# Nanobody substitutions against a Litoreibacter protein

The target is tissue inhibitor of metalloproteinase from Litoreibacter.

Target sequence: MISRKITATTAALAALLALPLAAQTTQCTFTTECFESESCTDTSFSMAIEQTEGKTALVSDAETVTASVGGSDTVRVYVGVTDSAFHLMSRAADGTARYSTHLYEGPMVVSYLGNCEGAD

Starting nanobody: EVQLVESGGGLVQPGGSLTLSCAASGFTLSSFSVAWYRQAPGKKRELVARISDGGGAAYMDSVKGRFTISRDNAKNSVYLQMNSLRAEDTAVYYCAAFSAGLSPKLYWGQGTLVTVSS

Computed backbone of the complex, before any changes:
Amino acid sequence: MISRKITATTAALAALLALPLAAQTTQCTFTTECFESESCTDTSFSMAIEQTEGKTALVSDAETVTASVGGSDTVRVYVGVTDSAFHLMSRAADGTARYSTHLYEGPMVVSYLGNCEGAD
Amino acid sequence: EVQLVESGGGLVQPGGSLTLSCAASGFTLSSFSVAWYRQAPGKKRELVARISDGGGAAYMDSVKGRFTISRDNAKNSVYLQMNSLRAEDTAVYYCAAFSAGLSPKLYWGQGTLVTVSS
Repeated sequence: MISRKITATTAALAALLALPLAAQTTQCTFTTECFESESCTDTSFSMAIEQTEGKTALVSDAETVTASVGGSDTVRVYVGVTDSAFHLMSRAADGTARYSTHLYEGPMVVSYLGNCEGAD
Repeated sequence: EVQLVESGGGLVQPGGSLTLSCAASGFTLSSFSVAWYRQAPGKKRELVARISDGGGAAYMDSVKGRFTISRDNAKNSVYLQMNSLRAEDTAVYYCAAFSAGLSPKLYWGQGTLVTVSS
């Protein structure tokens, strides 16, 4: 009798493990582009931060960049390396976002000011 | 085949004017930021002017008020109007197109020579 209840408990844990993976997506929009030390201009591009099962990526329509996460309690930082560039992204709880791309042709850095939706 | 082609360079007297053109083929320029760079003999390449995909412009200090960058997305082209030319403006002028994002693209033209001489 007691072993049958243990079997039911094990089945319940297995059912919890079978739940769909939770995904969290944060949208970020960048409206200012700065080339090195030069004057900044307007721009418009977007990316998302996707977090699934402890994995984090920076995502656009055409690209996914696997990212390592760091930072402080108040500022989250994301670092990605691809064949074309080194990527650094930071966001604060108030939505303030900073992004930079270090191009392998160069060296050259392009920096962006913008905002991410949601404080999560 | 992706190309940027500069044109409009030449010999001009001090105080004169030139219009440089940068035409894209094989891709659509409207989503790119476009910059004009210049390189004089024996000197490093320097940024002259930049125009964003939304049309916002920025200039190096020495050309402000003399040069104007503009874009015509219908012609897939960017222009640099150069007025009040000086001897120090003599250089090979290059256009570059940059697309932001997680897979950034950077394309360069071959350059057009501008000579400012008496």

Every structure and binding outcome here is a computed prediction, not a measurement.

## Step 1

How does a binder with threonine in place of Ser33 compare with the starting design, our first reference?

Result: Its predicted affinity matches the reference closely.

Both hydroxyl-bearing residues hydrogen-bond from CDR1 to target Glu33. Threonine also touches target Phe35, without clear benefit, so serine stays.

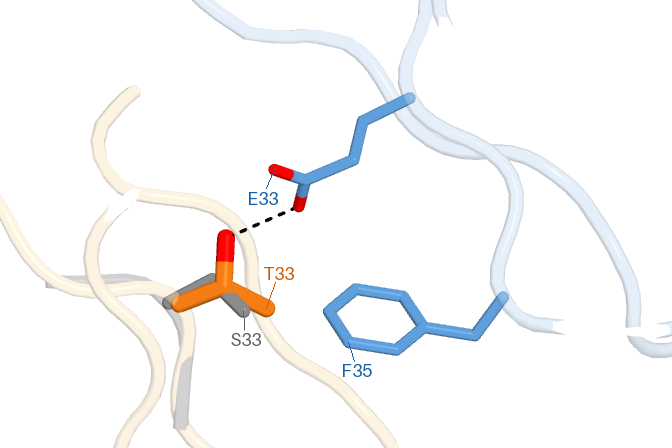
Threonine (orange) in place of Ser33 (gray), beside target Glu33 and Phe35 (blue). In every panel, a dashed line is a polar contact in that particular model; the text follows the consensus of the predictions, so the two can differ.

## Step 2

Is binding preserved with serine in place of Asp53 and glutamine in place of Leu102?

Result: No, predicted binding is greatly reduced.

Asp53 in CDR2 only grazes the target, whereas Leu102 in CDR3 nestles against target Met47, Leu58, Val59 and Val65. Polar glutamine may suit that greasy patch poorly, but the variant has no reliable modelled placement.

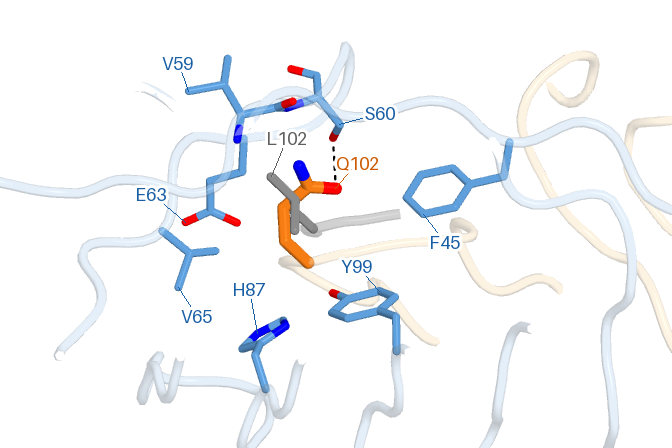
Glutamine in place of Leu102, with target Val59, Val65 and His87.

## Step 3

Up, down or flat: how does valine in place of both Arg50 and Leu106 affect predicted binding?

Result: Down.

Val50 in CDR2 still meets target Phe35 but loses arginine's hydrogen bonds to the target backbone at Glu33 and Ser39. Val106 in CDR3 keeps touching target Leu103, while binder Leu47 and Phe98 lose contacts. Either substitution could contribute.

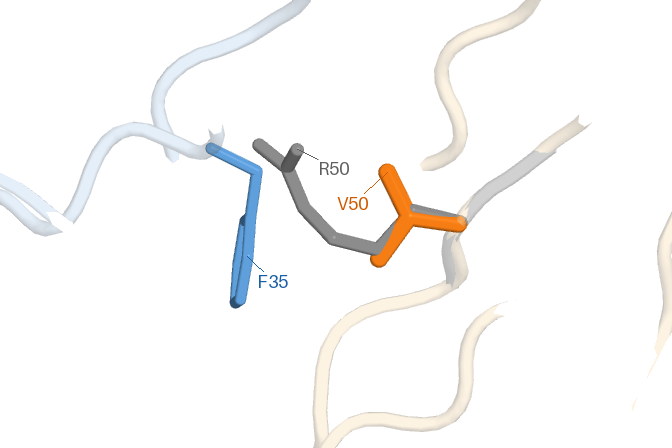
Valine in place of Arg50 near target Phe35, with the old binder overlaid on the new pose.

## Step 4

Would arginine in place of Phe98 and valine in place of Leu102 hurt the binder's grip?

Result: Yes, predicted binding weakens severely.

In the reference, CDR3's Phe98 lies against target Phe35, Leu103 and Val110. Adding charge there while shortening Leu102 plausibly disrupts two hydrophobic patches, though no dependable complex emerges to confirm it.

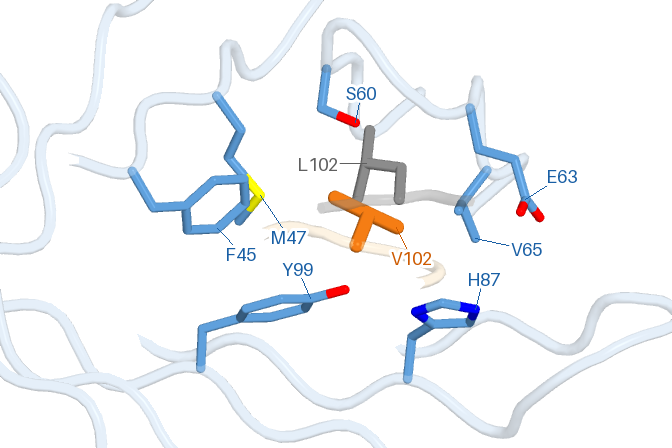
Valine in place of Leu102, with target Met47, Val65 and His87.

## Step 5

True or false: would serine in place of Gly56 and tyrosine in place of Pro104 cost some binding?

Result: True, predicted binding falls.

Ser56 in CDR2 makes fuller contact with target Thr41. In CDR3, tyrosine trades proline's contacts with target Ala85 and Thr101 for Ser84, and binder Gly101 loses its hydrogen bond to target Tyr99. Removing the rigid proline may reshape the loop.

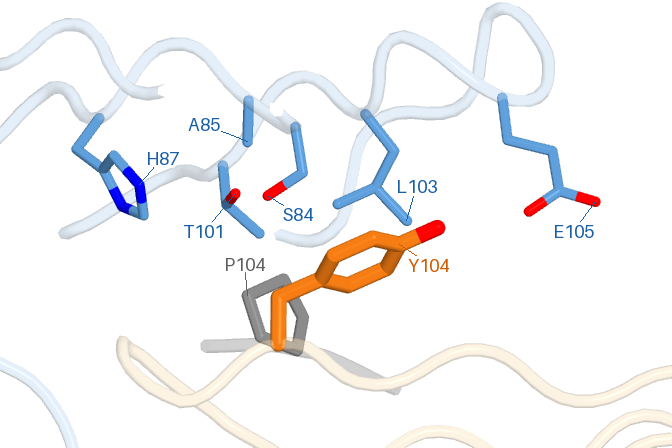
Tyrosine in place of Pro104, with target Ser84, Ala85 and Thr101.

## Step 6

How do glycine in place of Arg50 and serine in place of Asp53 compare with the reference?

Result: The variant falls far short in predicted affinity.

Glycine has no side chain to reach the target backbone as arginine does. With no trustworthy pose, the contribution of Ser53 remains unclear.

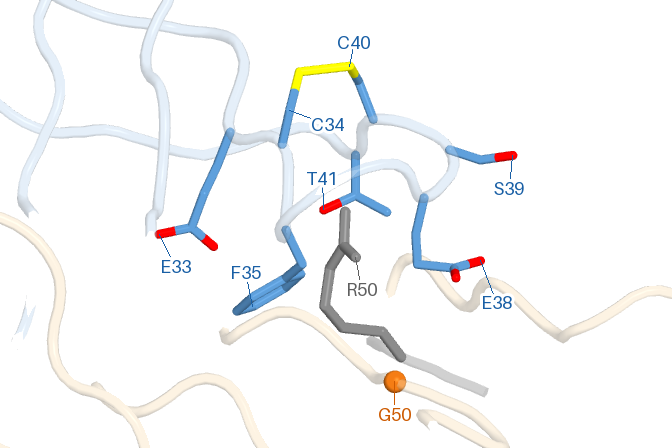
Glycine in place of Arg50, with target Glu33, Phe35 and Ser39.

## Step 7

Does binding survive glycine in place of Arg50 and glutamine in place of Leu102 intact?

Result: No, predicted binding is reduced.

The pair removes arginine's hydrogen-bond donors and leucine's hydrophobic tip. Both losses could matter, but the variant's position on the target is uncertain.

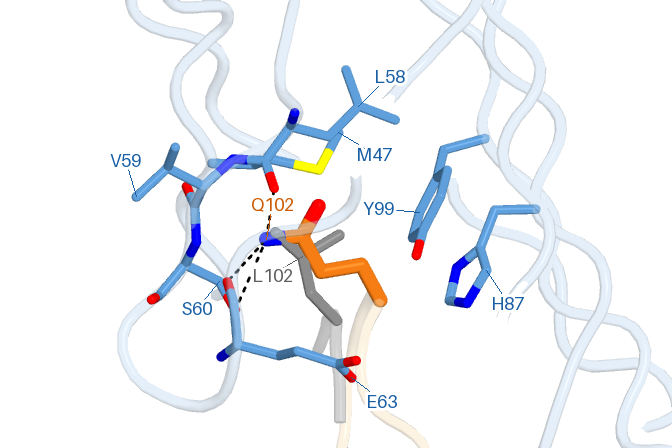
Glutamine in place of Leu102, with target Met47, Leu58 and Val59.

## Step 8

Does predicted binding go up, down or stay flat with proline in place of Arg50 and asparagine in place of Ser52?

Result: Down.

Asn52 in CDR2 keeps serine's hydrogen bond to the backbone of target Asp42 and adds one to Thr41. Pro50 touches target Phe35 and Ser39 but cannot donate hydrogen bonds, which may outweigh that addition.

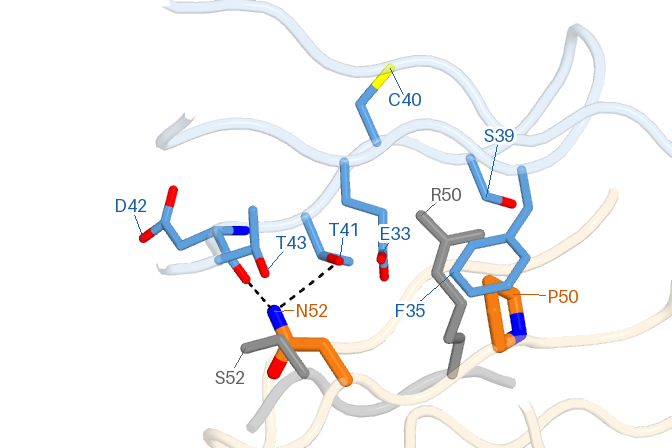
Proline in place of Arg50 and asparagine in place of Ser52, with target Phe35, Ser39, Thr41 and Asp42.

## Step 9

Would glycine in place of Arg50 alone loosen the grip?

Result: Yes, it is predicted to weaken binding.

The hydrogen bonds to the target backbone at Glu33 and Ser39 disappear, and glycine only brushes target Phe35. The larger drop in step 6 suggests that replacing Asp53 carries an additional cost there.

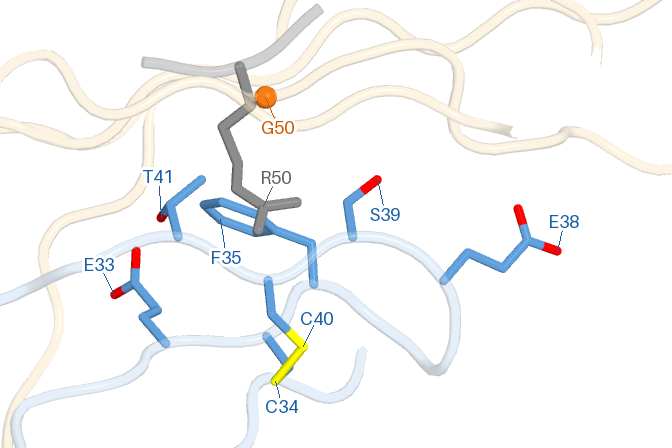
Glycine in place of Arg50, with target Glu33, Phe35 and Ser39.

## Step 10

True or false: would glutamine in place of Leu102 alone cost binding?

Result: True, the predicted loss is large.

No convincing pose remains, suggesting that this reference depends on leucine's hydrophobic contacts. The contacts do not explain why step 7, which also removes Arg50, suffers less.

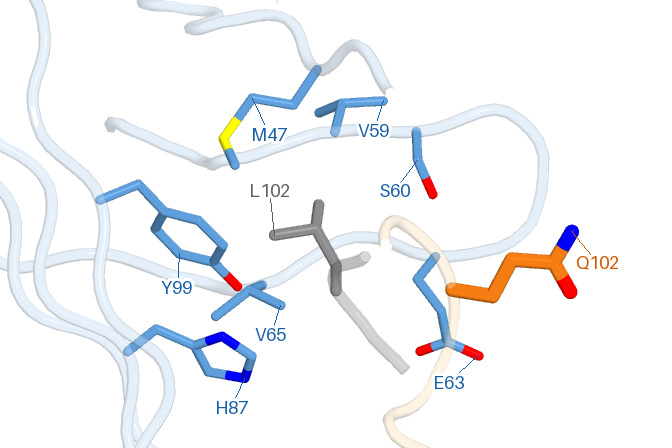
Glutamine in place of Leu102, overlaid on the earlier pose near target Met47, Val59 and Val65.

## Step 11

How does a variant with leucine in place of Gly54 and glycine in place of Ser103 compare?

Result: It outperforms the reference in predicted affinity.

Leu54 gives CDR2 contacts with target Asp42, Thr43 and Ser44, where glycine makes no lasting ones. In CDR3, Gly103 largely gives up serine's contact with target Glu63. Added packing may be responsible, though the substitutions are not separated. Both enter the new reference.

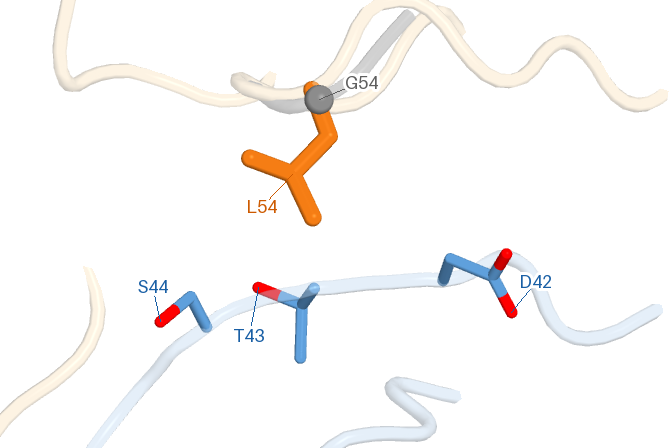
Leucine in place of Gly54, with target Asp42, Thr43 and Ser44.

## Step 12

Is binding preserved with serine in place of Gly56 and glutamine in place of Leu102?

Result: Preserved and improved, according to the prediction.

Ser56 hydrogen-bonds to target Asp42. Gln102 leaves the hydrophobic patch and skims target Asp61 and Ala62, while binder Asp53 and Gly101 gain hydrogen bonds to the target backbone at Ser44 and Ala62, respectively. A better-anchored CDR2 may make leucine dispensable. Both substitutions carry forward.

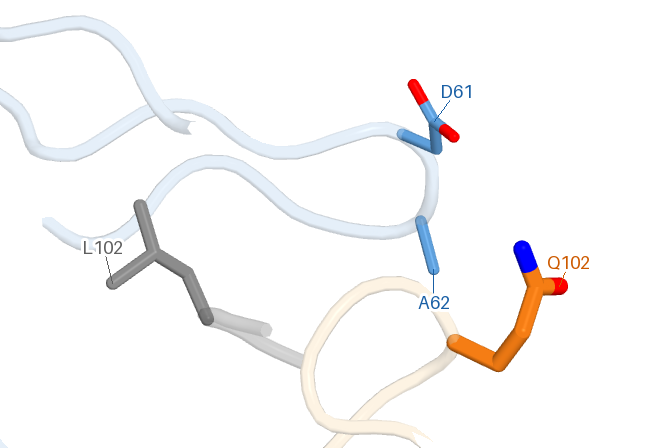
Glutamine in place of Leu102 near target Asp61 and Ala62, with the old binder overlaid on the new pose.

## Step 13

Up, down or flat: what does leucine in place of Gln102 do to predicted binding?

Result: Flat.

Leucine regains its hydrophobic patch, but binder Ser33 and Arg50 lose their bonds to target Glu33, and Arg50 pairs with target Glu38 instead. These changes may cancel. The tie points to Ser56 as the likely source of step 12's gain. Gln102 stays.

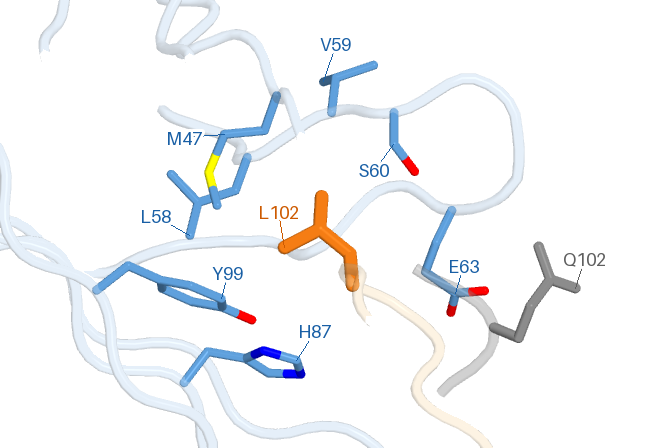
Leucine in place of Gln102 near target Met47, Leu58 and Val59, with the old binder overlaid on the new pose.

## Step 14

Would glycine in place of Ser33 and alanine in place of Ser56 hurt the grip?

Result: Yes, predicted binding drops sharply.

Both hydroxyls go, along with their hydrogen bonds to target Glu33 and Asp42. Ala56 rests against target Thr41, but binder Ser52 and Asp53 also lose hydrogen bonds, suggesting that a wider polar network unravels.

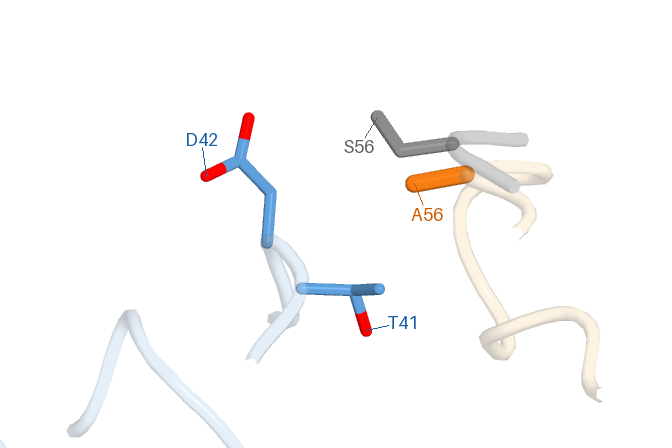
Alanine in place of Ser56, with target Thr41 and Asp42.

## Step 15

True or false: would asparagine in place of Arg50 cost binding?

Result: False; it gains predicted binding.

Asparagine gives up arginine's salt bridge to target Glu33 but still touches Phe35 and hydrogen-bonds to Ser39, a bond that valine, proline and glycine lack. Its shorter reach may let the binder settle closer: binder Ala35 now meets target Phe35, and framework Tyr37 bonds to target Glu36. Asn50 joins the reference.

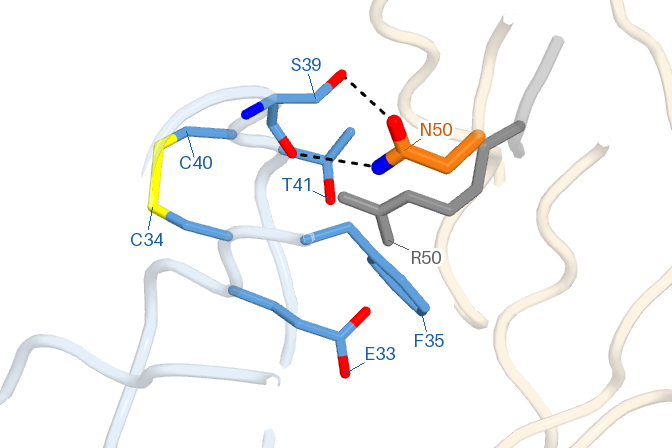
Asparagine in place of Arg50, with target Glu33, Phe35 and Ser39.

## Step 16

How do isoleucine in place of Ser33 and glutamine in place of Gly103 measure up?

Result: Predicted affinity falls far short of the reference.

Isoleucine cannot reproduce serine's hydrogen bond to target Glu33, and glutamine adds bulk near target Ala62 and Glu63. Without a credible pose, neither can be singled out.

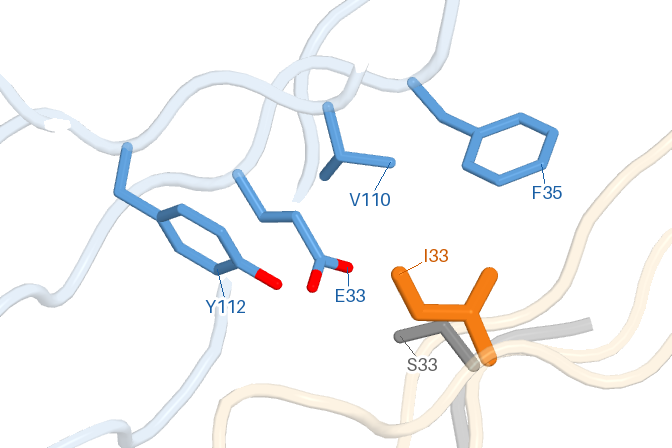
Isoleucine in place of Ser33, with target Glu33 and Phe35.

## Step 17

Is binding maintained with serine in place of Gly103 and tyrosine in place of Lys105?

Result: Predicted binding is maintained and improved.

Lys105 in CDR3 has no consistent target partner. Tyrosine lies against target Ala62, Glu63 and His87 and hydrogen-bonds to Glu63, while Ser103 meets target Ala62. A ring with a polar tip seems suited to this mixed surface, though either substitution may contribute. Both are kept.

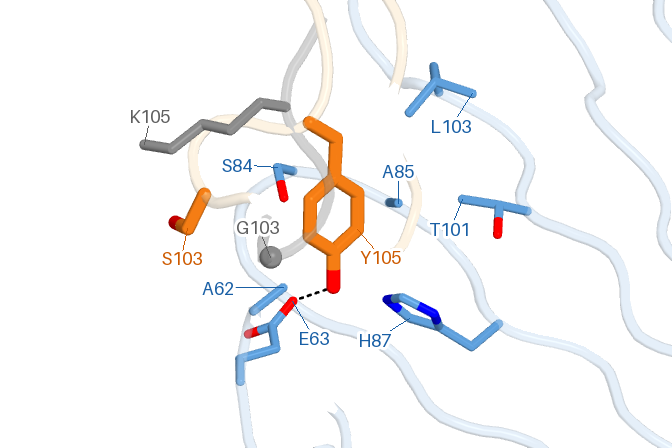
Tyrosine in place of Lys105 and serine in place of Gly103, with target Ala62, Glu63 and His87.

## Step 18

Up, down or flat: how do tyrosine in place of Asn50 and leucine in place of Tyr105 affect predicted binding?

Result: Down, by a wide margin.

Tyr50 may crowd the space beside target Phe35 and Ser39, and leucine lacks a hydroxyl for target Glu63. The complex is too uncertain to check either idea, and the reference stands.

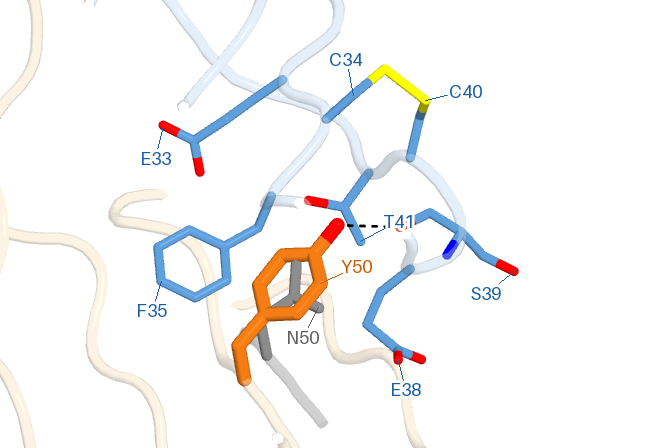
Tyrosine in place of Asn50, with target Phe35 and Ser39.

## What this target wants

The best design comes from step 17 and is predicted to bind far better than the start. It carries Asn50, Leu54, Ser56, Gln102 and Tyr105, with position 103 back to serine.

Final sequence: EVQLVESGGGLVQPGGSLTLSCAASGFTLSSFSVAWYRQAPGKKRELVANISDLGSAAYMDSVKGRFTISRDNAKNSVYLQMNSLRAEDTAVYYCAAFSAGQSPYLYWGQGTLVTVSS

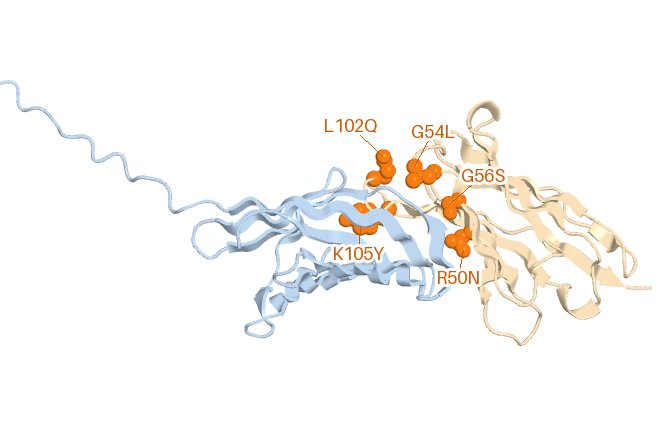
The final complex, with the target pale blue, the binder pale orange and side chains that differ from the start as orange spheres.

Along the target's Glu33 to Ser44 stretch, the predictions favor compact hydrogen-bonding side chains: serine or threonine at binder position 33, asparagine at 50, and serine at 56, supported by Ser52 and Asp53. Binder Leu54 adds packing against target Thr43.

In CDR3, the favored design sets hydrophobic Phe98 against target Phe35, Leu103, Val110 and Tyr112, with binder Ala100 and Leu106 extending the contact. Binder Tyr105 offers a ring and a hydroxyl beside target Glu63 and His87. Position 102 depends on context: leucine matters in the starting design, but glutamine does about as well once Leu54, Ser56 and Gly103 are present.

The predictions disfavor stripping the side chain from binder position 50. Paired substitutions also suggest, less firmly, avoiding nonpolar or aromatic residues there, lost hydroxyls at 33, 56 and 105, charge at 98, and a bulky replacement for Pro104.